Researcher: The target is a SiaC family regulatory phosphoprotein domain-containing protein from the Bacteroidota/Chlorobiota group.

Target sequence: MEVIKIIGTDDTPSVTLDAQNEIFEISGRSLPEDVAAFYEPILDWLDRYAEEPNEKTVFNFKLVYFNTASSKLILDILLKLEEMHEDDKEILIRWHFPEDDEDMEEAGEEYADIVEVPFEQVSYSLD

Starting nanobody, numbered sequentially: QVKLEESGGGLVQAGGSLRLSCAASGRTRYIFAMGWFRQTPGKERELVAAISTLFGKTHYADSVKGRFTISRDNAKSTVYLQMNSLKPEDTAVYYCAAELVSSPDDYWGPGTQVTVSS

The two are predicted to dock like this:
Amino acid sequence: MEVIKIIGTDDTPSVTLDAQNEIFEISGRSLPEDVAAFYEPILDWLDRYAEEPNEKTVFNFKLVYFNTASSKLILDILLKLEEMHEDDKEILIRWHFPEDDEDMEEAGEEYADIVEVPFEQVSYSLD
Amino acid sequence: QVKLEESGGGLVQAGGSLRLSCAASGRTRYIFAMGWFRQTPGKERELVAAISTLFGKTHYADSVKGRFTISRDNAKSTVYLQMNSLKPEDTAVYYCAAELVSSPDDYWGPGTQVTVSS
Repeated sequence: MEVIKIIGTDDTPSVTLDAQNEIFEISGRSLPEDVAAFYEPILDWLDRYAEEPNEKTVFNFKLVYFNTASSKLILDILLKLEEMHEDDKEILIRWHFPEDDEDMEEAGEEYADIVEVPFEQVSYSLD
Repeated sequence: QVKLEESGGGLVQAGGSLRLSCAASGRTRYIFAMGWFRQTPGKERELVAAISTLFGKTHYADSVKGRFTISRDNAKSTVYLQMNSLKPEDTAVYYCAAELVSSPDDYWGPGTQVTVSS
């Protein structure tokens, strides 16, 4: 399974998808000019990963901002992970949010209410 | 796939009210947003109101703000359009539409006629 490593910018998230080393993370800010083009390789990777997923997948979101267009693609990612869970793979979503970011905490709660996969919210300190 | 069925249209006098319903069936968990459009003969469909799955955010056309309210039930398979203070210019075919995360194209219901007499 190939490794995806995308270096984030002020407007696009960092992405690491590495099945062998068990690293699944999307972090930073998501407001790409072409959201479909940015997320297409990620969604395609997940479709291939779903053919032979690891027995356990912990998928980490550590976003500090995302726009409405990105929220749709984030939901698409979550639903693909849910489909693996329905096929008896262990899936855990970890939604990280800064301890004083009520908007990002609420976003995690909304996604957790939509999807039927184990979903854990984790606060962190910015120091 | 998703199938949408509207109901609640009809004839009403100006100043009256109607409540439209749109029931979705099929792959409804993939619905990202639902809304109402309307069309009069010879014109393009125009957005009336929409509601998103995430945060239940709503949007209204300027022509209906304060008179129409979109809502969604807790099962997330049915949306409603409460239309108050109806005017003759609200006369149109009203279409339910759904946007899915998995499809580039919107899904549409067959439409329901709303006629407001003066």

Modeller: All structures and binding effects here are computed predictions, with no experimental measurements behind them.

Researcher: Does the nanobody lose or gain affinity with R29K, Y30S, T53V and V101L?

Modeller: It loses a great deal of predicted affinity. Originally, its Arg29 forms salt bridges with target Glu82, Glu86 and Glu116, while Tyr30, also in CDR1, rests on target Leu79 and hydrogen-bonds to Glu83. Thr53 in CDR2 meets target Ile114, and Val101 in CDR3 meets target Lys72, Leu75 and Asp76. The mutant has no reliable placement, and no single mutation can be blamed.

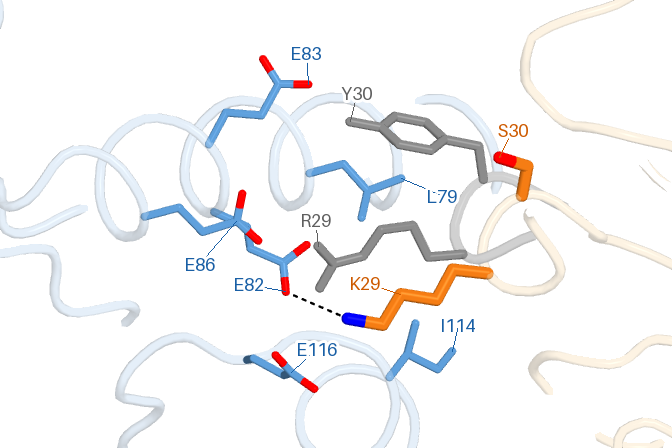
R29K and Y30S near target Leu79, Glu82 and Glu83, with old side chains gray, new ones orange and target residues blue. Here and below, any dashes link polar atoms that lie close in one sampled model; the text follows the consensus of the predictions, so the two can differ.

Researcher: Is binding preserved with T53W and L100W?

Modeller: No, predicted binding is reduced. Trp53 loses threonine's contact with target Ile114, perhaps because the large ring fits poorly there. Trp100 in CDR3, like the leucine, only grazes target Lys72.

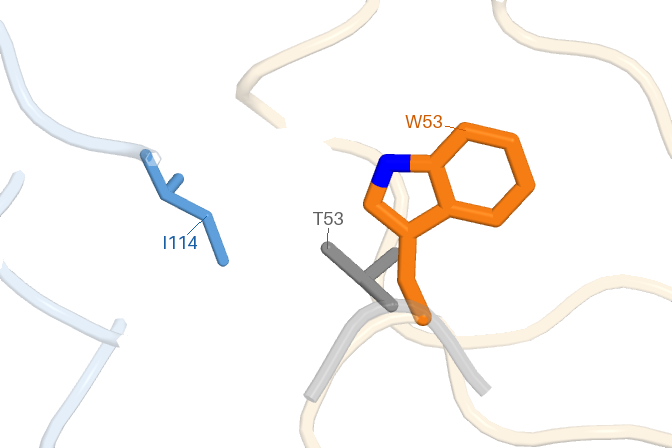
T53W beside target Ile114.

Researcher: Would R29K, F32W, L54T and E99A compromise the hold?

Modeller: Yes, severely: the prediction finds no dependable binding arrangement. In the working design, Phe32 in CDR1 and Glu99 in CDR3 both press on target Lys72, with Glu99 pairing with its charge, and Leu54 in CDR2 lies against target Glu110 and Tyr111. Alanine cannot keep that salt bridge, though the other mutations may also contribute.

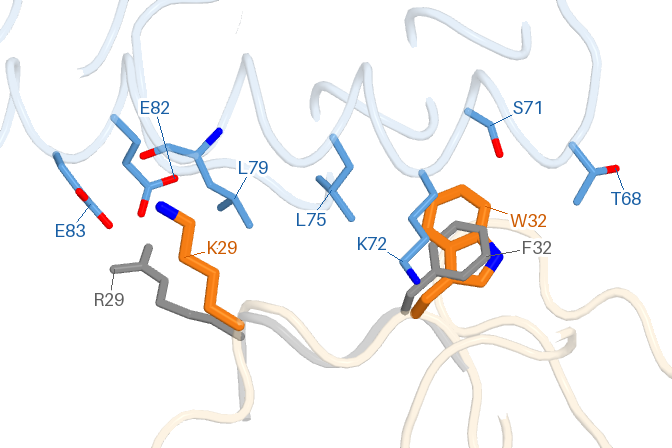
F32W and R29K overlaid on the earlier design's pose, near target Lys72 and Glu82.

Researcher: Do L54K and F55Y leave affinity intact?

Modeller: No, predicted affinity drops sharply, and the pose becomes uncertain. Leu54 and its neighbour Phe55, which contacts target Ala107 and Glu110, offer nonpolar surfaces to a target helix. Adding a charge and a hydroxyl may make them costlier to bury.

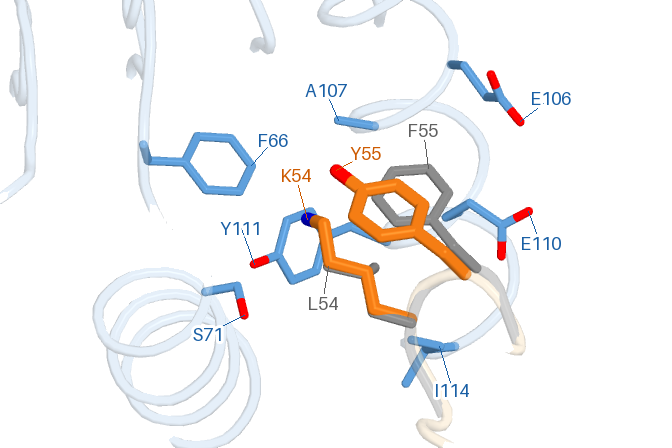
L54K and F55Y overlaid on the earlier design's pose, near target Ala107, Glu110 and Tyr111.

Researcher: What's the verdict on Y30G, E99D, L100M and S103L?

Modeller: Unfavorable: weaker predicted binding. Gly30 hardly reaches target Leu79 and loses the hydrogen bond to Glu83, a plausible cost. In CDR3, Asp99 keeps the salt bridge to target Lys72, Met100 gains a backbone hydrogen bond to it, and Leu103 loses serine's faint contact with it.

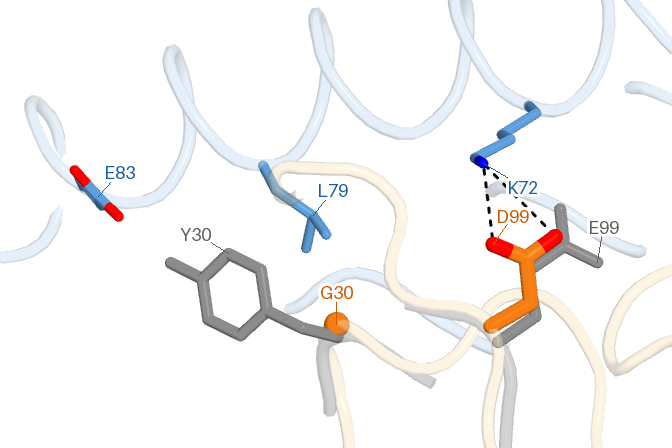
Y30G and E99D with target Lys72, Leu79 and Glu83.

Researcher: Is affinity lost or gained with R29K, T53V, K57R and S103K?

Modeller: Predicted affinity is gained, so this becomes the working design. Arg57 in CDR2 hydrogen-bonds to target Thr68, where lysine had no stable contact. Lys29 keeps the salt bridges to target Glu82 and Glu86 but not Glu116, Val53 sits against target Ile114, and Lys103 makes no lasting contact. Arginine's reach may help, but its effect isn't isolated.

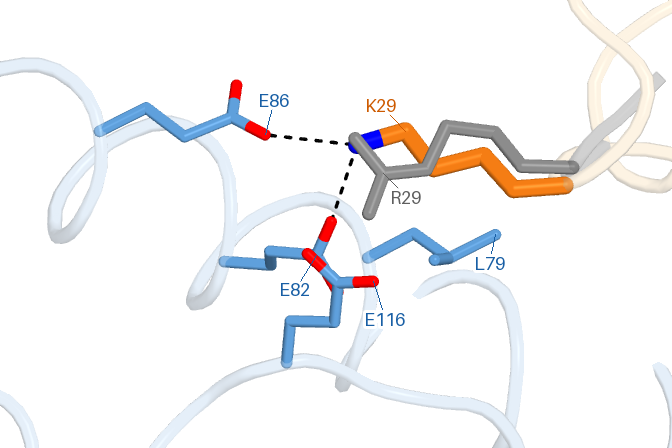
R29K with target Leu79, Glu82, Glu86 and Glu116.

Researcher: Does F55G preserve binding?

Modeller: Yes, predicted binding is essentially preserved, though the working design keeps Phe55. Glycine gives up the ring's packing against target Phe66, Ala107 and Glu110. Meanwhile, binder Arg57 swaps its hydrogen bond to target Thr68 for a salt bridge with Glu110, and binder Val101 reaches target Leu79, which may compensate.

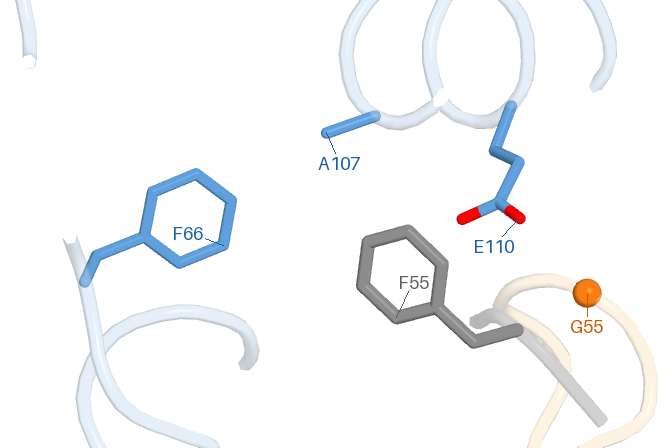
F55G with target Phe66, Ala107 and Glu110.

Researcher: Would F32P and S102A weaken the hold?

Modeller: Yes, the predicted hold is far weaker, with no trustworthy pose. Proline removes the ring lying against target Lys72 and constrains the CDR1 backbone. Ser102 in CDR3 only brushes target Asp76, so I suspect the proline more.

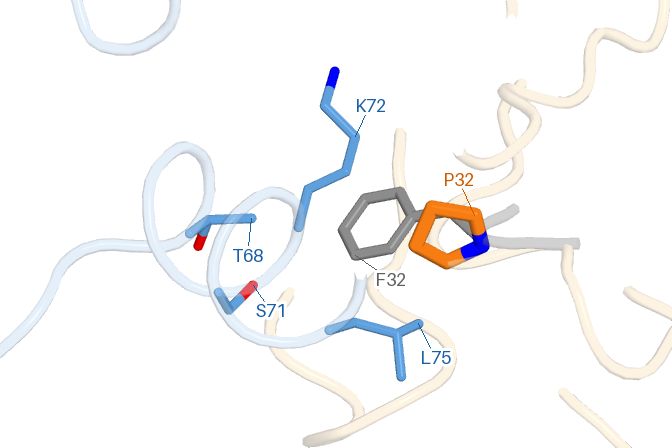
F32P near target Thr68, Ser71, Lys72 and Leu75.

Researcher: Is affinity intact after F55N, R57T, E99Q and S102Y?

Modeller: No, computed affinity falls steeply and the binder's placement is unclear. Gln99 lacks the charge that pairs with target Lys72, and Thr57 may be too short to reach target Thr68. Asn55 also replaces a nonpolar ring and Tyr102 adds bulk, so the cause is unresolved.

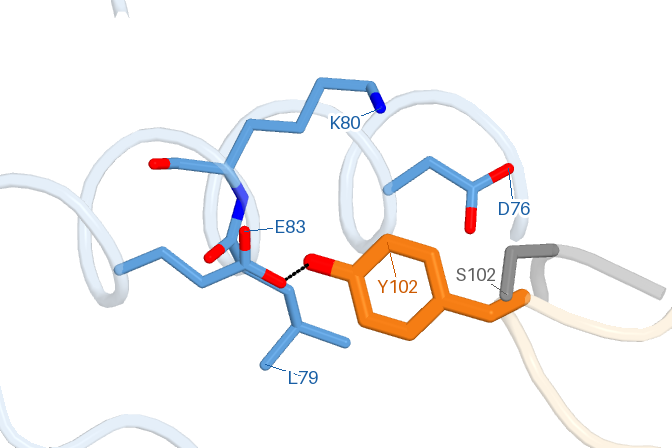
S102Y near target Asp76, Leu79, Lys80 and Glu83.

Researcher: What's the binding verdict on Y30W and L54R?

Modeller: Strongly unfavorable in the prediction, with no convincing complex. Tryptophan lacks the hydroxyl Tyr30 can offer target Glu83, and arginine brings a long, charged chain where Leu54 nestles against target Ser71 and Tyr111. Either could be responsible.

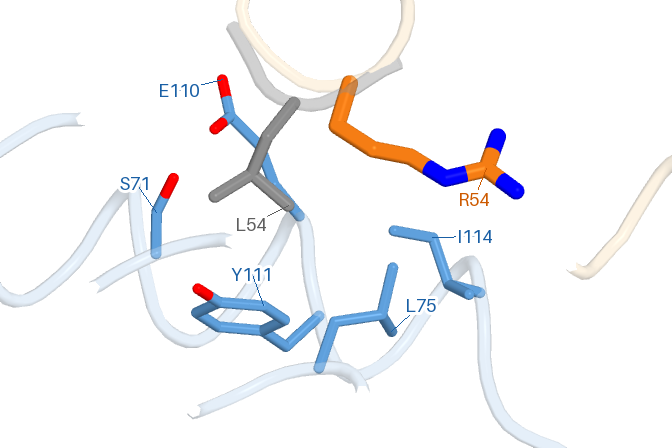
L54R near target Ser71, Glu110 and Tyr111.

Researcher: Does F32D lose or gain affinity?

Modeller: It loses heavily in the prediction, leaving no settled pose. An acid might seem a good partner for target Lys72, but this lone mutation suggests that Phe32's broad nonpolar face matters more, whether by covering the lysine's hydrocarbon stem or by supporting the binder's loops.

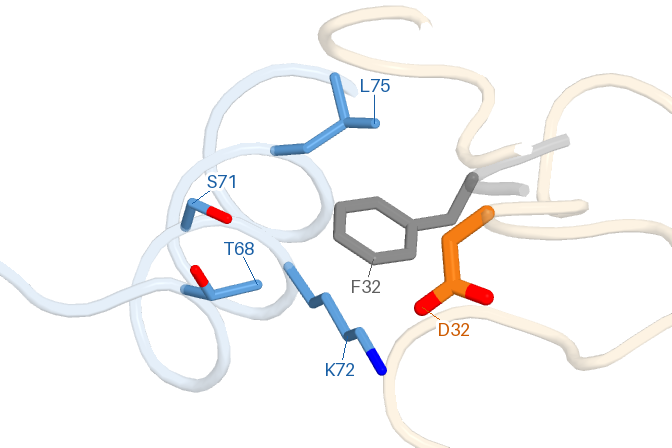
F32D near target Ser71, Lys72 and Leu75.

Researcher: Is binding preserved with E99D alone?

Modeller: Yes, predicted binding is about the same, and Glu99 stays. The shorter aspartate loses the packing against target Lys72 but retains the salt bridge, suggesting that charge matters more than length here.

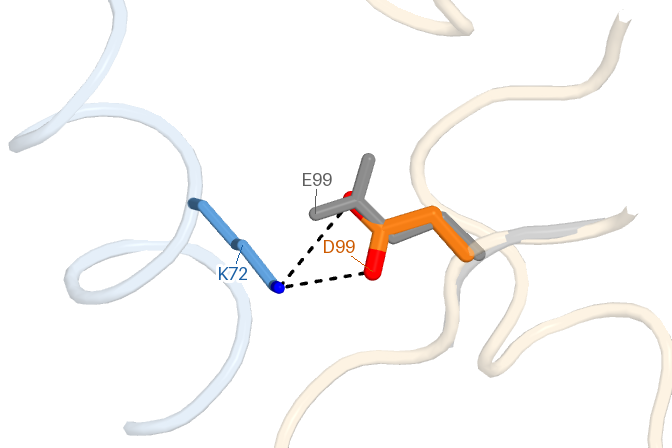
E99D beside target Lys72.

Researcher: Would L54I, R57W, L100W and V101P compromise the hold?

Modeller: Yes, greatly, and no credible pose is predicted. Isoleucine branches differently from Leu54, tryptophan replaces the arginine bonded to target Thr68, and proline constrains CDR3 where Val101 meets target Leu75 and Asp76. Trp100 adds bulk next door, and these effects can't be separated.

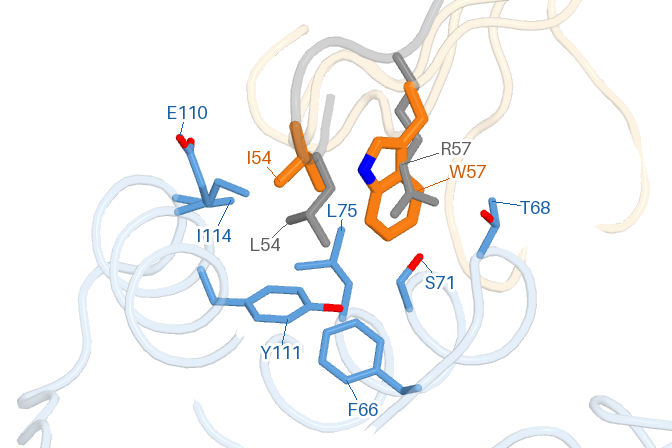
L54I and R57W near target Thr68, Ser71 and Tyr111.

Researcher: Does S52G leave affinity intact?

Modeller: Predicted affinity actually increases, and Gly52 joins the working design. Neither serine nor glycine makes steady contact with the target, but binder Arg57 now packs against target Thr68 and hydrogen-bonds to Ser71. Glycine may give CDR2 the room or flexibility to settle better.

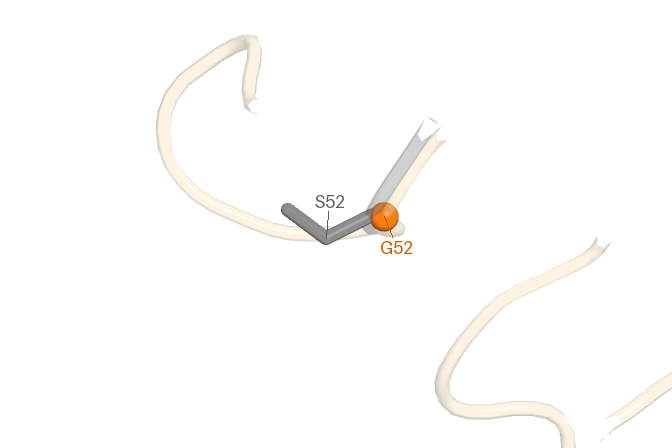
S52G, with no target residue close enough to be drawn.

Researcher: What's the verdict on S102D and K103D?

Modeller: Favorable: stronger predicted binding, so both are carried forward. Asp102 still only skims target Asp76, Asp103 loses lysine's slight contact with target Lys72, and binder Arg27 loses a salt bridge with target Glu83. The contacts don't explain this gain.

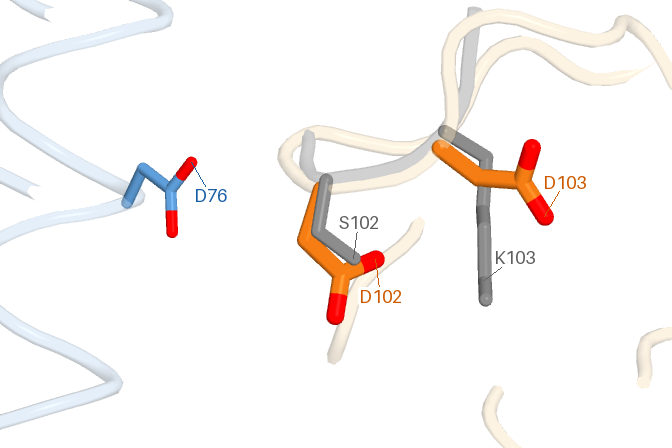
S102D and K103D near target Asp76.

Researcher: Is affinity lost or gained with F32V, L54S, L100I and D102W?

Modeller: Much predicted affinity is lost, along with any well-defined pose. In the working design, Phe32 covers target Ser71 and Lys72, while Leu54 touches target Ser71, Glu110, Tyr111 and Ile114. Shrinking both probably sacrifices that packing, although the two mutations at the interface's edge may contribute.

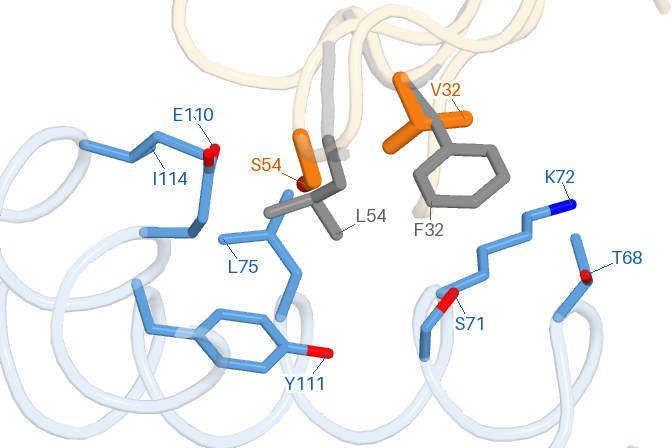
L54S and F32V overlaid on the earlier design's pose, near target Ser71, Lys72 and Tyr111.

Researcher: Is binding preserved with K29L, L54V, F55W and L100M?

Modeller: No, predicted binding is greatly reduced. Uncharged Leu29 loses the salt bridges to target Glu82 and Glu86, and Val54 keeps only target Tyr111 of leucine's partners. Trp55 trades target Glu110 for Ser71, while binder Phe32 and Arg57 both lose that serine. Met100 remains peripheral. New contacts elsewhere, including binder Val53 with target Ile114, apparently don't make up the difference.

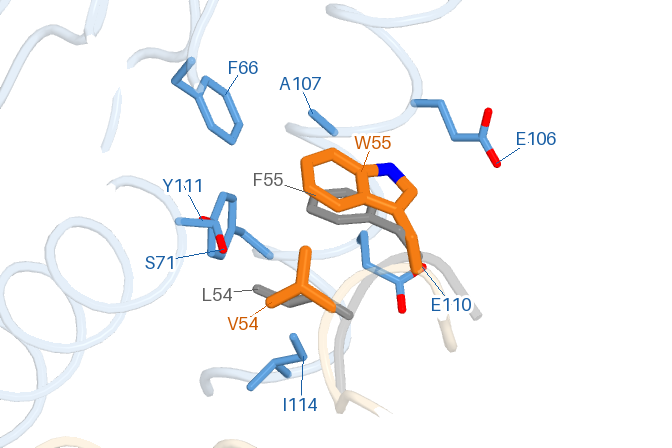
F55W and L54V near target Phe66, Ser71, Ala107 and Tyr111.

Researcher: Which design comes out best overall?

Modeller: The one carrying R29K, S52G, T53V, K57R, S102D and S103D relative to the start. It is predicted to bind far better, with a confidently modelled interface.

Final sequence: QVKLEESGGGLVQAGGSLRLSCAASGRTKYIFAMGWFRQTPGKERELVAAIGVLFGRTHYADSVKGRFTISRDNAKSTVYLQMNSLKPEDTAVYYCAAELVDDPDDYWGPGTQVTVSS

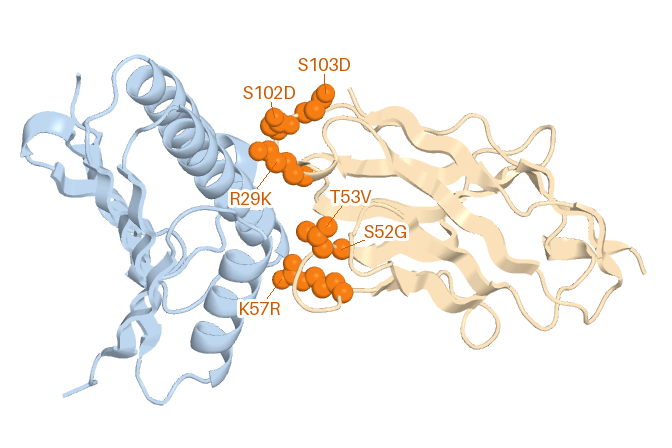
The final complex, with the target pale blue, the binder pale orange and side chains that differ from the start as orange spheres.

Researcher: What does this target want from a binder?

Modeller: The predictions favor nonpolar packing on its helices, flanked by matched charges. The clearest case is Phe32 against target Ser71 and Lys72, with an acid at binder position 99 pairing with that lysine. They also favor Leu54 against target Tyr111 and Ile114: every replacement fares badly, though always alongside other mutations.

With the same caveat, they favor a positive residue at 29 for target Glu82 and Glu86, Tyr30 for target Leu79 and Glu83, Val101 for target Leu75 and Asp76, and Arg57 for target Thr68 and Ser71. Glycine at 52 helps, apparently indirectly, and the aspartate pair at 102 and 103 helps for unclear reasons. Phe55 can give way to glycine despite its contacts.

Above all, avoid aspartate at 32, and be wary of reshaping Leu54, removing the charge at 29 or 99, or putting a bulky ring at 53.